Client: The target is a nucleotidyltransferase from Actinomycetota.
Target sequence: MSSHALERRDAARLTHIVGACERIEHYCSTGRSSLDDHRTYDAVLHCLTVIGEALGALSDDAYARLGSVPANIPKAQRNLIVHEYWRVDPEIIWATVERAIPALRVDATAALGT
Starting binder sequence: SKKEKKIKKDFKKMSKQLDKKQDKLLKILKKVKKTKTLSPKTEAKVEKLSDQMYEVADENEDKLPPGTMANTRANIFALLLYIAHEINEAVNN

In silico complex, binder last:
């Protein structure tokens, strides 16, 4: 398998994904109770927005290198933090942080080829 | 005010639509975890439900505050990433 076809824009977006995953893991490093802090919760949501936007901007080839991601992500605009919005169960957010985010970081790092 | 009442009503309607689709996705995940399989028909249904959640957000983009919609989309993404990851874990482990 060759990384010669990875475009510079895809590499930049994958780098942003890795960085955002690392920030989430850092913010939540003390465990589930991290999400009980309102400021930490908002920071995690912001990082998820960064990840989603970067994923939506990837070429099909770069996206295909990622294992456990949604089949399709429409491009989204960058948000402002607001408290009145549709919210999934915090346990789902935690499961995403605990399980899906590290896997995505590993996959995005591998997709970068170094 | 009249504007605030309209926003609250639209938000509640959107939230109910999203809740319903979330419930269907979670039911599918429960079945996939039990059977350890993902048929092409079930995979297509997950994809359709996922698209529909973004369509609900799209339909409300101009009716609700931009920050509300952006954070709603972040929550949709978090759910869909969770579903994708958990399906992969169930099928490949």
């Amino acid at each position: 398998m060759s990384s010669h076809a990875l475009e510079r824009r895809d590499a930049a977006r994958l780098t942003h994904i890795v960085g955002a995953c690392e920030r989430i893991e850092h913010y939540c490093s003390t465990g589930r109770s991290s999400l009980d802090d309102h400021r930490t919760y908002d920071a995690v949501l912001h990082c998820l927005t960064v990840i989603g936007e970067a994923l939506g901007a990837l070429s099909d080839d770069a996206y295909a290198r990622l294992g456990s991601v949604p089949a399709n992500i429409p491009k989204a605009q960058r948000n402002l933090i607001v408290h009145e919005y549709w919210r999934v169960d915090p346990e789902i957010i935690w499961a995403t942080v605990e399980r899906a985010i590290p896997a995505l970081r590993v996959d995005a790092t591998a997709a970068l080829g170094t | 005010s009249k504007k605030e009442k309209k926003i609250k009503k639209d938000f509640k309607k959107m939230s109910k639509q999203l809740d319903k689709k979330q419930d269907k996705l979670l039911k599918i995940l429960k079945k996939v975890k039990k059977t350890k399989t993902l048929s092409p028909k079930t995979e297509a249904k997950v994809e359709k439900l996922s698209d529909q959640m973004y369509e609900v957000a799209d339909e409300n983009e101009d009716k609700l505050p931009p920050g509300t919609m952006a954070n709603t989309r972040a929550n949709i993404f978090a759910l869909l990433l969770y579903i994708a990851h958990e399906i992969n874990e169930a099928v490949n482990n």
The structures and the effects discussed here are all computed, the effects from interface scores, and none of them has been measured in an experiment. What verdict would you give H85Y plus E89Q, both in the binder's helix 3, for binding the target?

Consultant: Neutral; predicted binding is flat. H85 packs on the target's R99 and A100. Y85 keeps both and also reaches the target's S68 and A103. At 89, the glutamate touches the target's R99 only slightly, and so does the glutamine. Elsewhere, the binder's L81 loses its packing on the target's V69, which may offset the gain. The working design stays as it is, with H85 and E89.

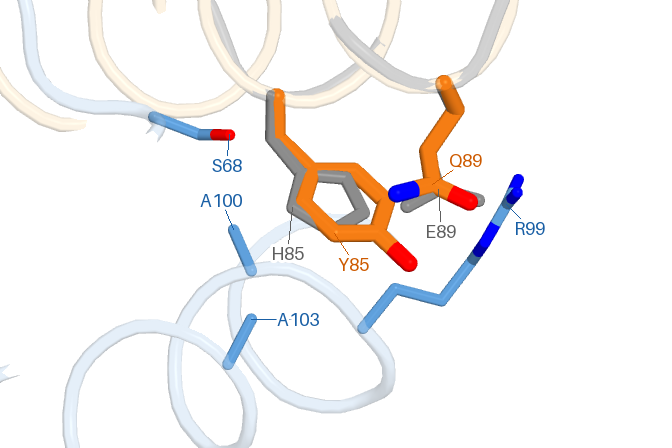
H85Y and E89Q near the target's S68, R99, A100 and A103, with old side chains in gray, new ones in orange and the target's residues in blue. Throughout, dashed lines are the polar contacts of just the one model drawn; the text goes by what most predictions agree on, which may be fewer bonds.

Client: Now take H85Y alone, leaving E89 in place. What's it likely to do to binding?

Consultant: Likely diminish it, by the predictions. Y85 packs on the target's A100 and A103 but no longer on its R99. The binder's E47, A70 and A84 also lose contacts, with the target's A71, N79 and V69 respectively, while N75 gains V88. The lost contacts may explain the drop. Why the version with E89Q holds level is not clear from the contacts. H85 stays.

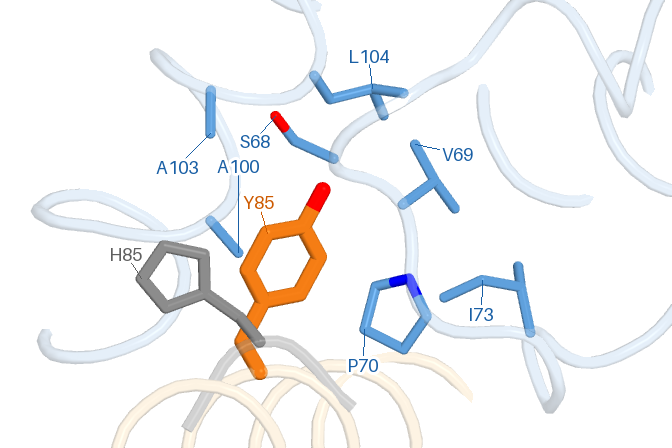
H85Y near the target's S68, V69, P70, I73, A100, A103 and L104.

Client: The next trial moves along helix 3 to A74K. Does the A74K variant still hold onto the target as well as before?

Consultant: No, it is predicted to hold on less well. A74 makes only slight contact with the target's L45 and T49. K74 has no reliably modelled position, so its contacts can't be read. One plausible reason is size: a long, charged side chain may be hard to accommodate where a small one sat. The working design keeps A74.

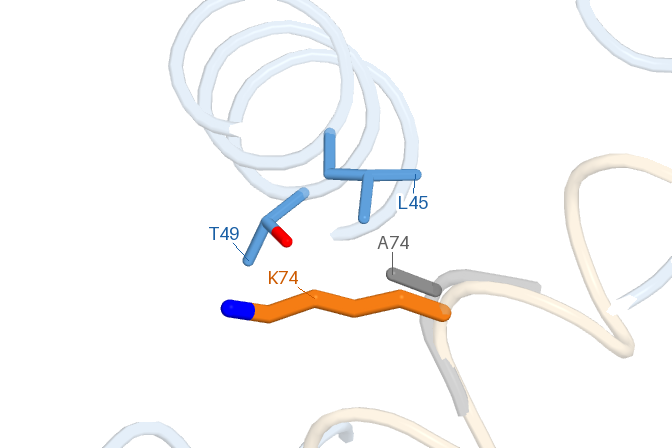
A74K near the target's L45 and T49.

Client: Consider L81S together with H85E, again in helix 3. Is the pair likely to make the binder stickier toward the target?

Consultant: No, it is likely to be much less sticky, according to the predictions. L81 packs on the target's V69, T96 and A100, and H85 on its R99 and A100. Neither replacement can be placed with confidence. Serine is smaller and more polar than leucine, so lost hydrophobic packing may contribute, but the trial can't divide the blame between the two mutations. Both are dropped.

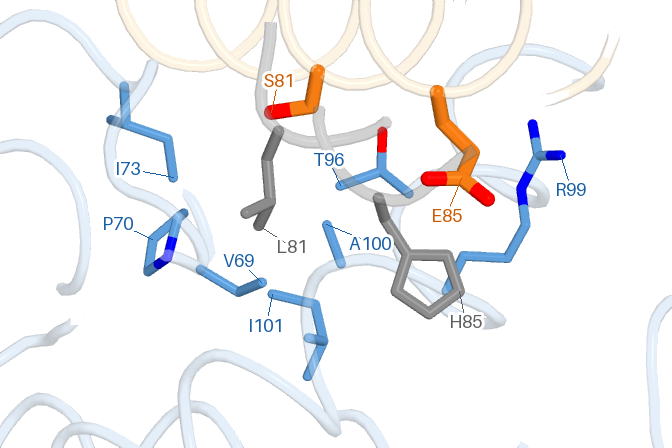
L81S and H85E near the target's V69, P70, I73, T96, R99, A100 and I101.

Client: What verdict would you give A74L plus F77Y for binding the target?

Consultant: Unfavourable; predicted binding goes down. L74 packs on the target's L45 and T49, more firmly than A74 does. F77 starts out packed on the target's L48, I51, G52, L55, P70 and I73, whereas Y77 keeps only L48, G52 and I73. Tyrosine's added polar group may suit this largely hydrophobic pocket poorly, though the two mutations can't be separated. The working design keeps A74 and F77.

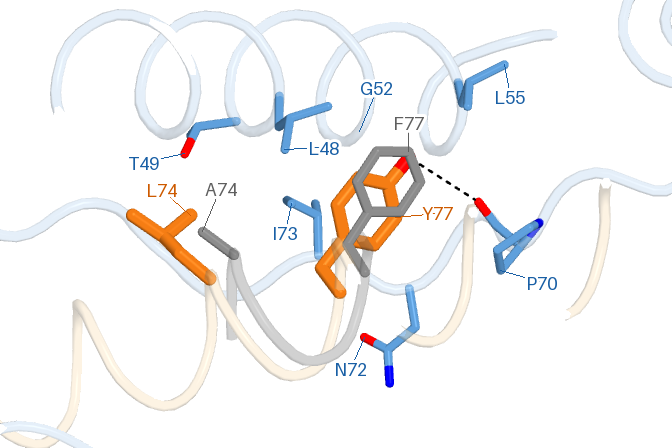
A74L and F77Y near the target's L48, T49, G52, L55, P70, N72 and I73.

Client: Position 77 comes up again, this time as F77M on its own. What's that likely to do to binding?

Consultant: Likely nothing, on the predictions. M77 packs on only two of the phenylalanine's target contacts, G52 and I73. The binder's A74 gains packing on the target's L45, while L81 loses V69 and A100. With so many contacts gone, a flat result is not what the list would suggest; perhaps methionine's hydrophobic character is enough to compensate. F77 remains in the working design.

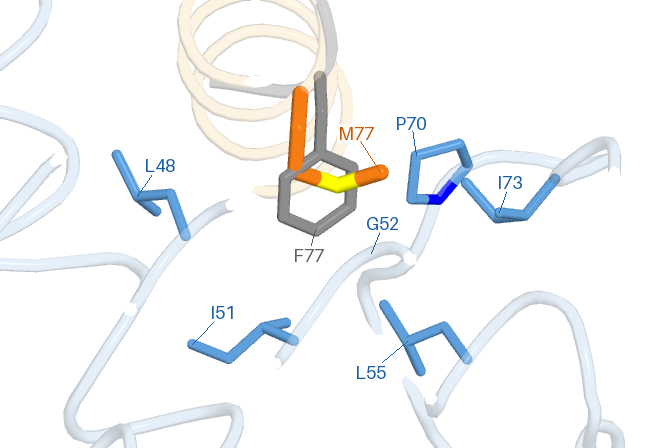
F77M near the target's L48, I51, G52, L55, P70 and I73.

Client: One residue further on is A78. Does the A78V variant still hold onto the target as well as before?

Consultant: Yes, just as well, in the predictions. A78 makes a hydrogen bond from its own backbone to the target's T96. V78 instead packs on the target's L48, I93 and T96, and that backbone bond is no longer seen. Valine's larger hydrophobic surface may roughly balance the loss. A78 is retained.

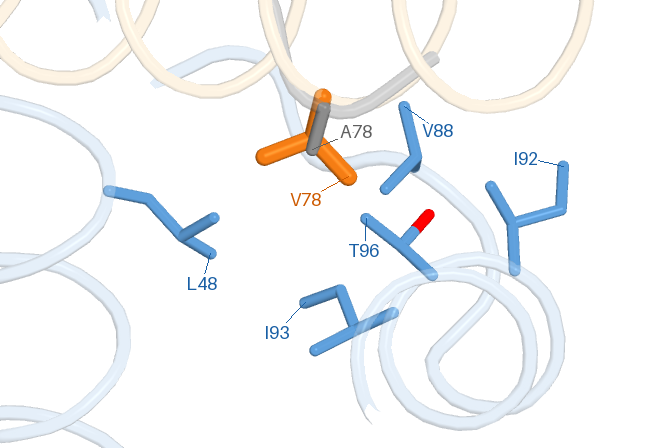
A78V near the target's L48, V88, I92, I93 and T96.

Client: Back to position 74, with A74T. Is it likely to make the binder stickier toward the target?

Consultant: Yes, it is predicted to be stickier. Where A74 makes only slight contact, T74 packs on the target's L45, L48 and T49 and forms a hydrogen bond with T49. Threonine probably suits the spot because it is still small yet offers both a methyl and a hydroxyl group. A74T is carried forward, so the working design now has T74.

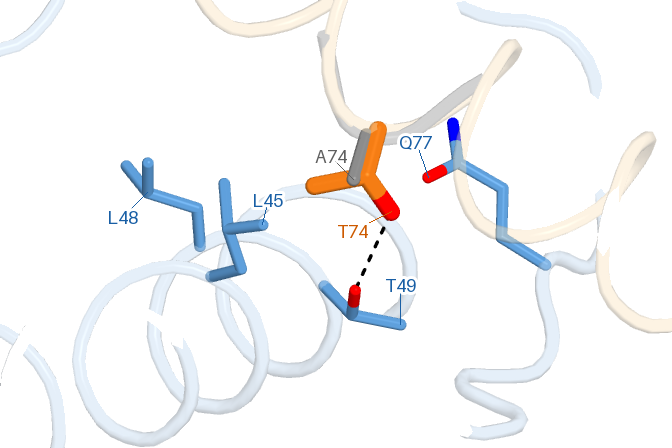
A74T near the target's L45, L48, T49 and Q77.

Client: Starting from that threonine, what verdict would you give T74H for binding the target?

Consultant: Unfavourable; predicted binding goes down sharply. H74 keeps a hydrogen bond to the target's T49 and adds bonds to its Q77, one of them from the binder's own backbone. It loses the packing on the target's L45 and L48. Histidine's larger, more polar ring may be a poorer match for those leucines, and the extra hydrogen bonds don't appear to make up for it. T74 stays.

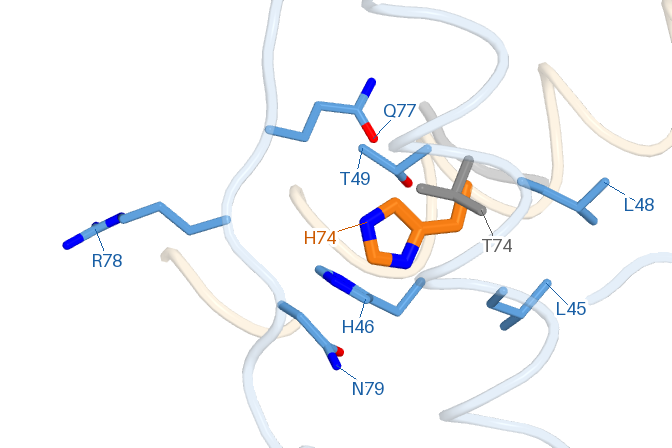
T74H near the target's L45, H46, L48, T49, Q77, R78 and N79.

Client: The next trial pairs F11L in helix 1 with A84S in helix 3. What's the pair likely to do to binding?

Consultant: Likely enhance it, by the predictions. L11 still packs on the target's E84 and Y85 but gives up W86. S84 keeps A84's packing on the target's V69 and P70 and adds hydrogen bonds to the backbone of S68 and V69. Serine's small polar side chain may be what helps, but the mutations come together, so neither can be credited alone. Both are carried forward, alongside T74.

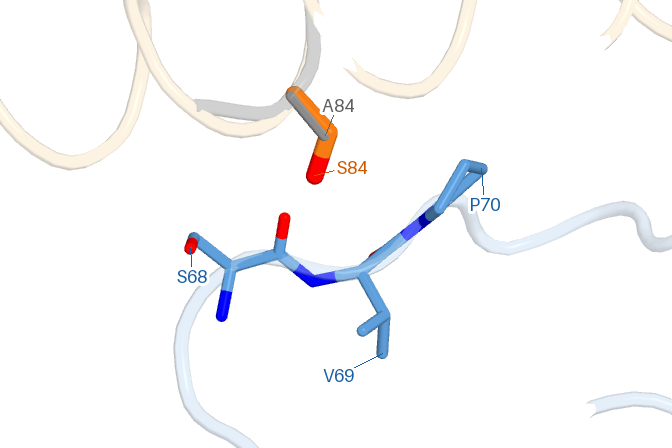
A84S near the target's S68, V69 and P70.

Client: Now N71Q, in helix 3. Does the variant still hold onto the target as well as before?

Consultant: No, it is predicted to hold on less well. N71 packs on the target's Y85; Q71 does too, and adds L45. Several neighbouring contacts shift, with some gained and some lost, so the contacts don't clearly account for the drop. The longer side chain may simply fit less well. The working design keeps N71.

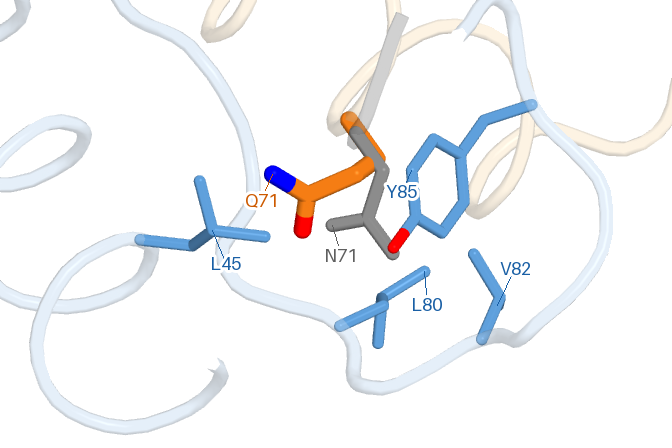
N71Q near the target's L45, L80, V82 and Y85.

Client: Is E86F, towards the end of helix 3, likely to make the binder stickier toward the target?

Consultant: No, it is likely to be less sticky, on the predictions. E86 packs on the target's R99 and forms a salt bridge with it. F86 still packs on R99 and adds A95, but an uncharged ring can't form that salt bridge. The binder's E89 picks up a salt bridge with R99 instead, apparently without making good the loss. E86 stays.

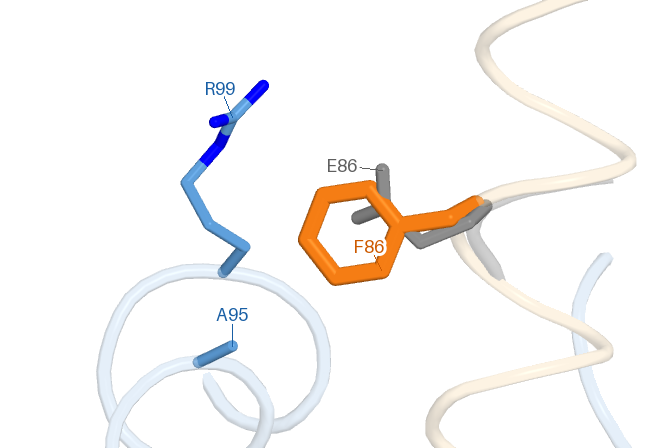
E86F near the target's A95 and R99.

Client: What verdict would you give G67A plus L79F, both in helix 3, for binding the target?

Consultant: Unfavourable; predicted binding goes down sharply. Yet the contacts at both sites grow: A67 packs on the target's L80 and V82, which G67 only grazes, and F79 adds V88 to leucine's packing on I92. Elsewhere, the binder's F77 and L81 both lose the target's P70, and Y54 loses N72. Those losses hardly seem enough to explain so large a fall, and the trial can't say which mutation is responsible. G67 and L79 remain.

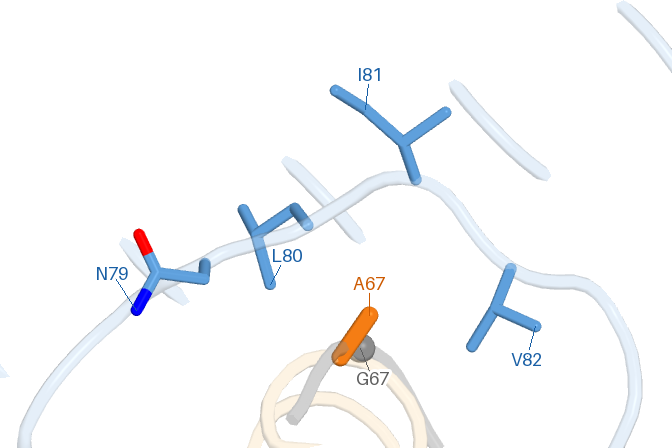
G67A near the target's N79, L80, I81 and V82.

Client: Next is Y82F, a mutation that removes only a hydroxyl group. What's it likely to do to binding?

Consultant: Likely nothing, according to the predictions. Tyrosine and phenylalanine both pack on the target's I92 and A95. The aromatic ring seems to be the part that matters here, since the hydroxyl makes no listed contact with the target. The working design keeps Y82.

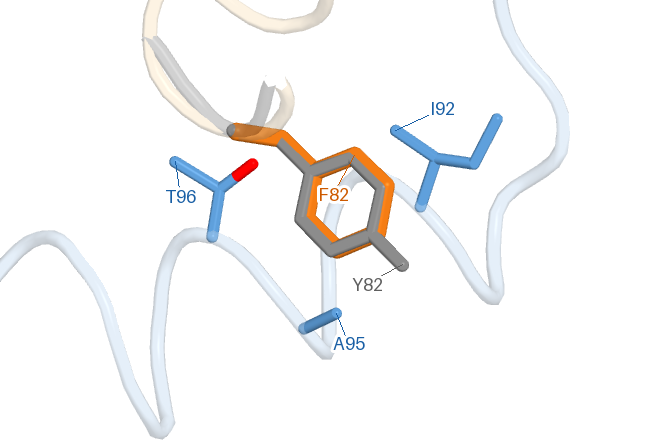
Y82F near the target's I92, A95 and T96.

Client: Moving to helix 2, does the E47Q variant still hold onto the target as well as before?

Consultant: Yes, and even better, in the predictions. E47 packs on the target's A71. Q47 gives that up for a hydrogen bond with the target's N72. A neutral polar side chain may suit this uncharged stretch of the target better than an acidic one. E47Q is carried forward, joining F11L, A74T and A84S in the working design.

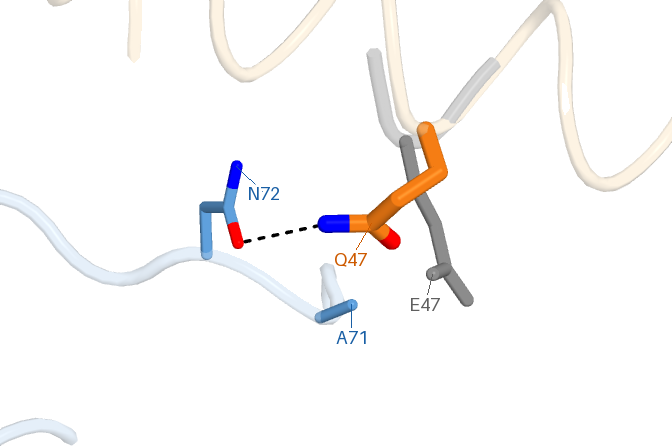
E47Q near the target's A71 and N72.

Client: Position 71 returns with N71L. Is it likely to make the binder stickier toward the target?

Consultant: No, it is likely to be much less sticky, by the predictions. In the current working design, N71 hydrogen-bonds to the target's N79 and packs on Y85. L71 keeps Y85 and adds V82, but a hydrocarbon side chain can't make the hydrogen bond. That loss is a likely contributor. N71 stays.

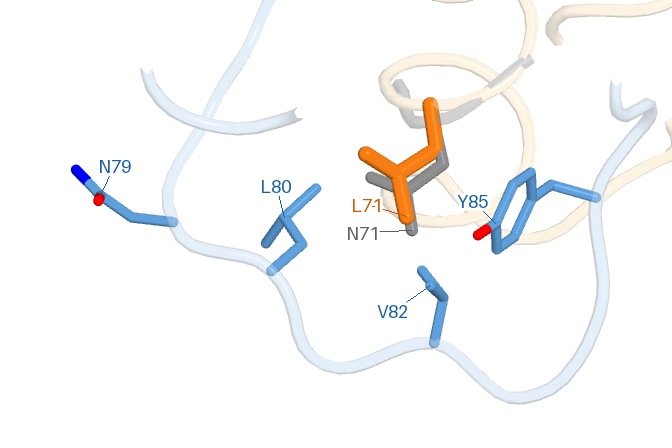
N71L near the target's N79, L80, V82 and Y85.

Client: Which design comes out best overall?

Consultant: The one carrying F11L, E47Q, A74T and A84S. It is predicted to bind far better than the starting design.
Final binder sequence: SKKEKKIKKDLKKMSKQLDKKQDKLLKILKKVKKTKTLSPKTEAKVQKLSDQMYEVADENEDKLPPGTMANTRTNIFALLLYISHEINEAVNN

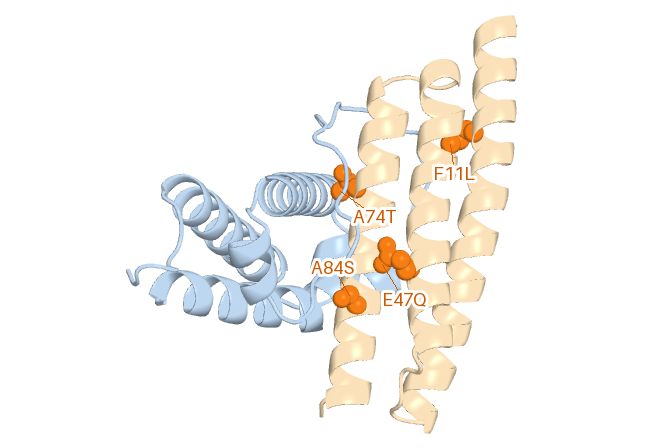
The whole final complex, with the target in pale blue, the binder in pale orange and the changed side chains as orange spheres.

Client: So what does this target want from a binder?

Consultant: The predictions favor a helix 3 that does most of the work. Its T68, T72 and N75 hydrogen-bond to the backbone of the target's E84, W86 and V88, so small polar side chains belong there. F77 fills a hydrophobic pocket that includes the target's I51, L55 and P70; methionine is tolerated, while tyrosine is doubtful, having been tried only alongside A74L. L79 and Y82 pack on the target's I92, where Y82 needs its ring but not its hydroxyl.

Position 74 favors small and slightly polar: threonine does better than alanine, while lysine and histidine do worse, as does leucine when paired with F77Y. Position 71 favors asparagine over the larger glutamine and leucine. E86 should keep its negative charge, facing the target's R99. Serine at 84 looks promising, but it arrived with F11L.

Helices 1 and 2 add support. L18 and M53 pack on the target's W86, and Q47 and D51 hydrogen-bond to its N72, where neutral glutamine is favored over glutamate at 47.

What to avoid is bulk at 74 or 71, and the loss of the charge at 86. Be wary, too, of L81S with H85E and of G67A with L79F: both pairs are predicted to cost a lot, though neither reveals which mutation is to blame. More contacts alone are no guarantee, as T74H and N71Q show.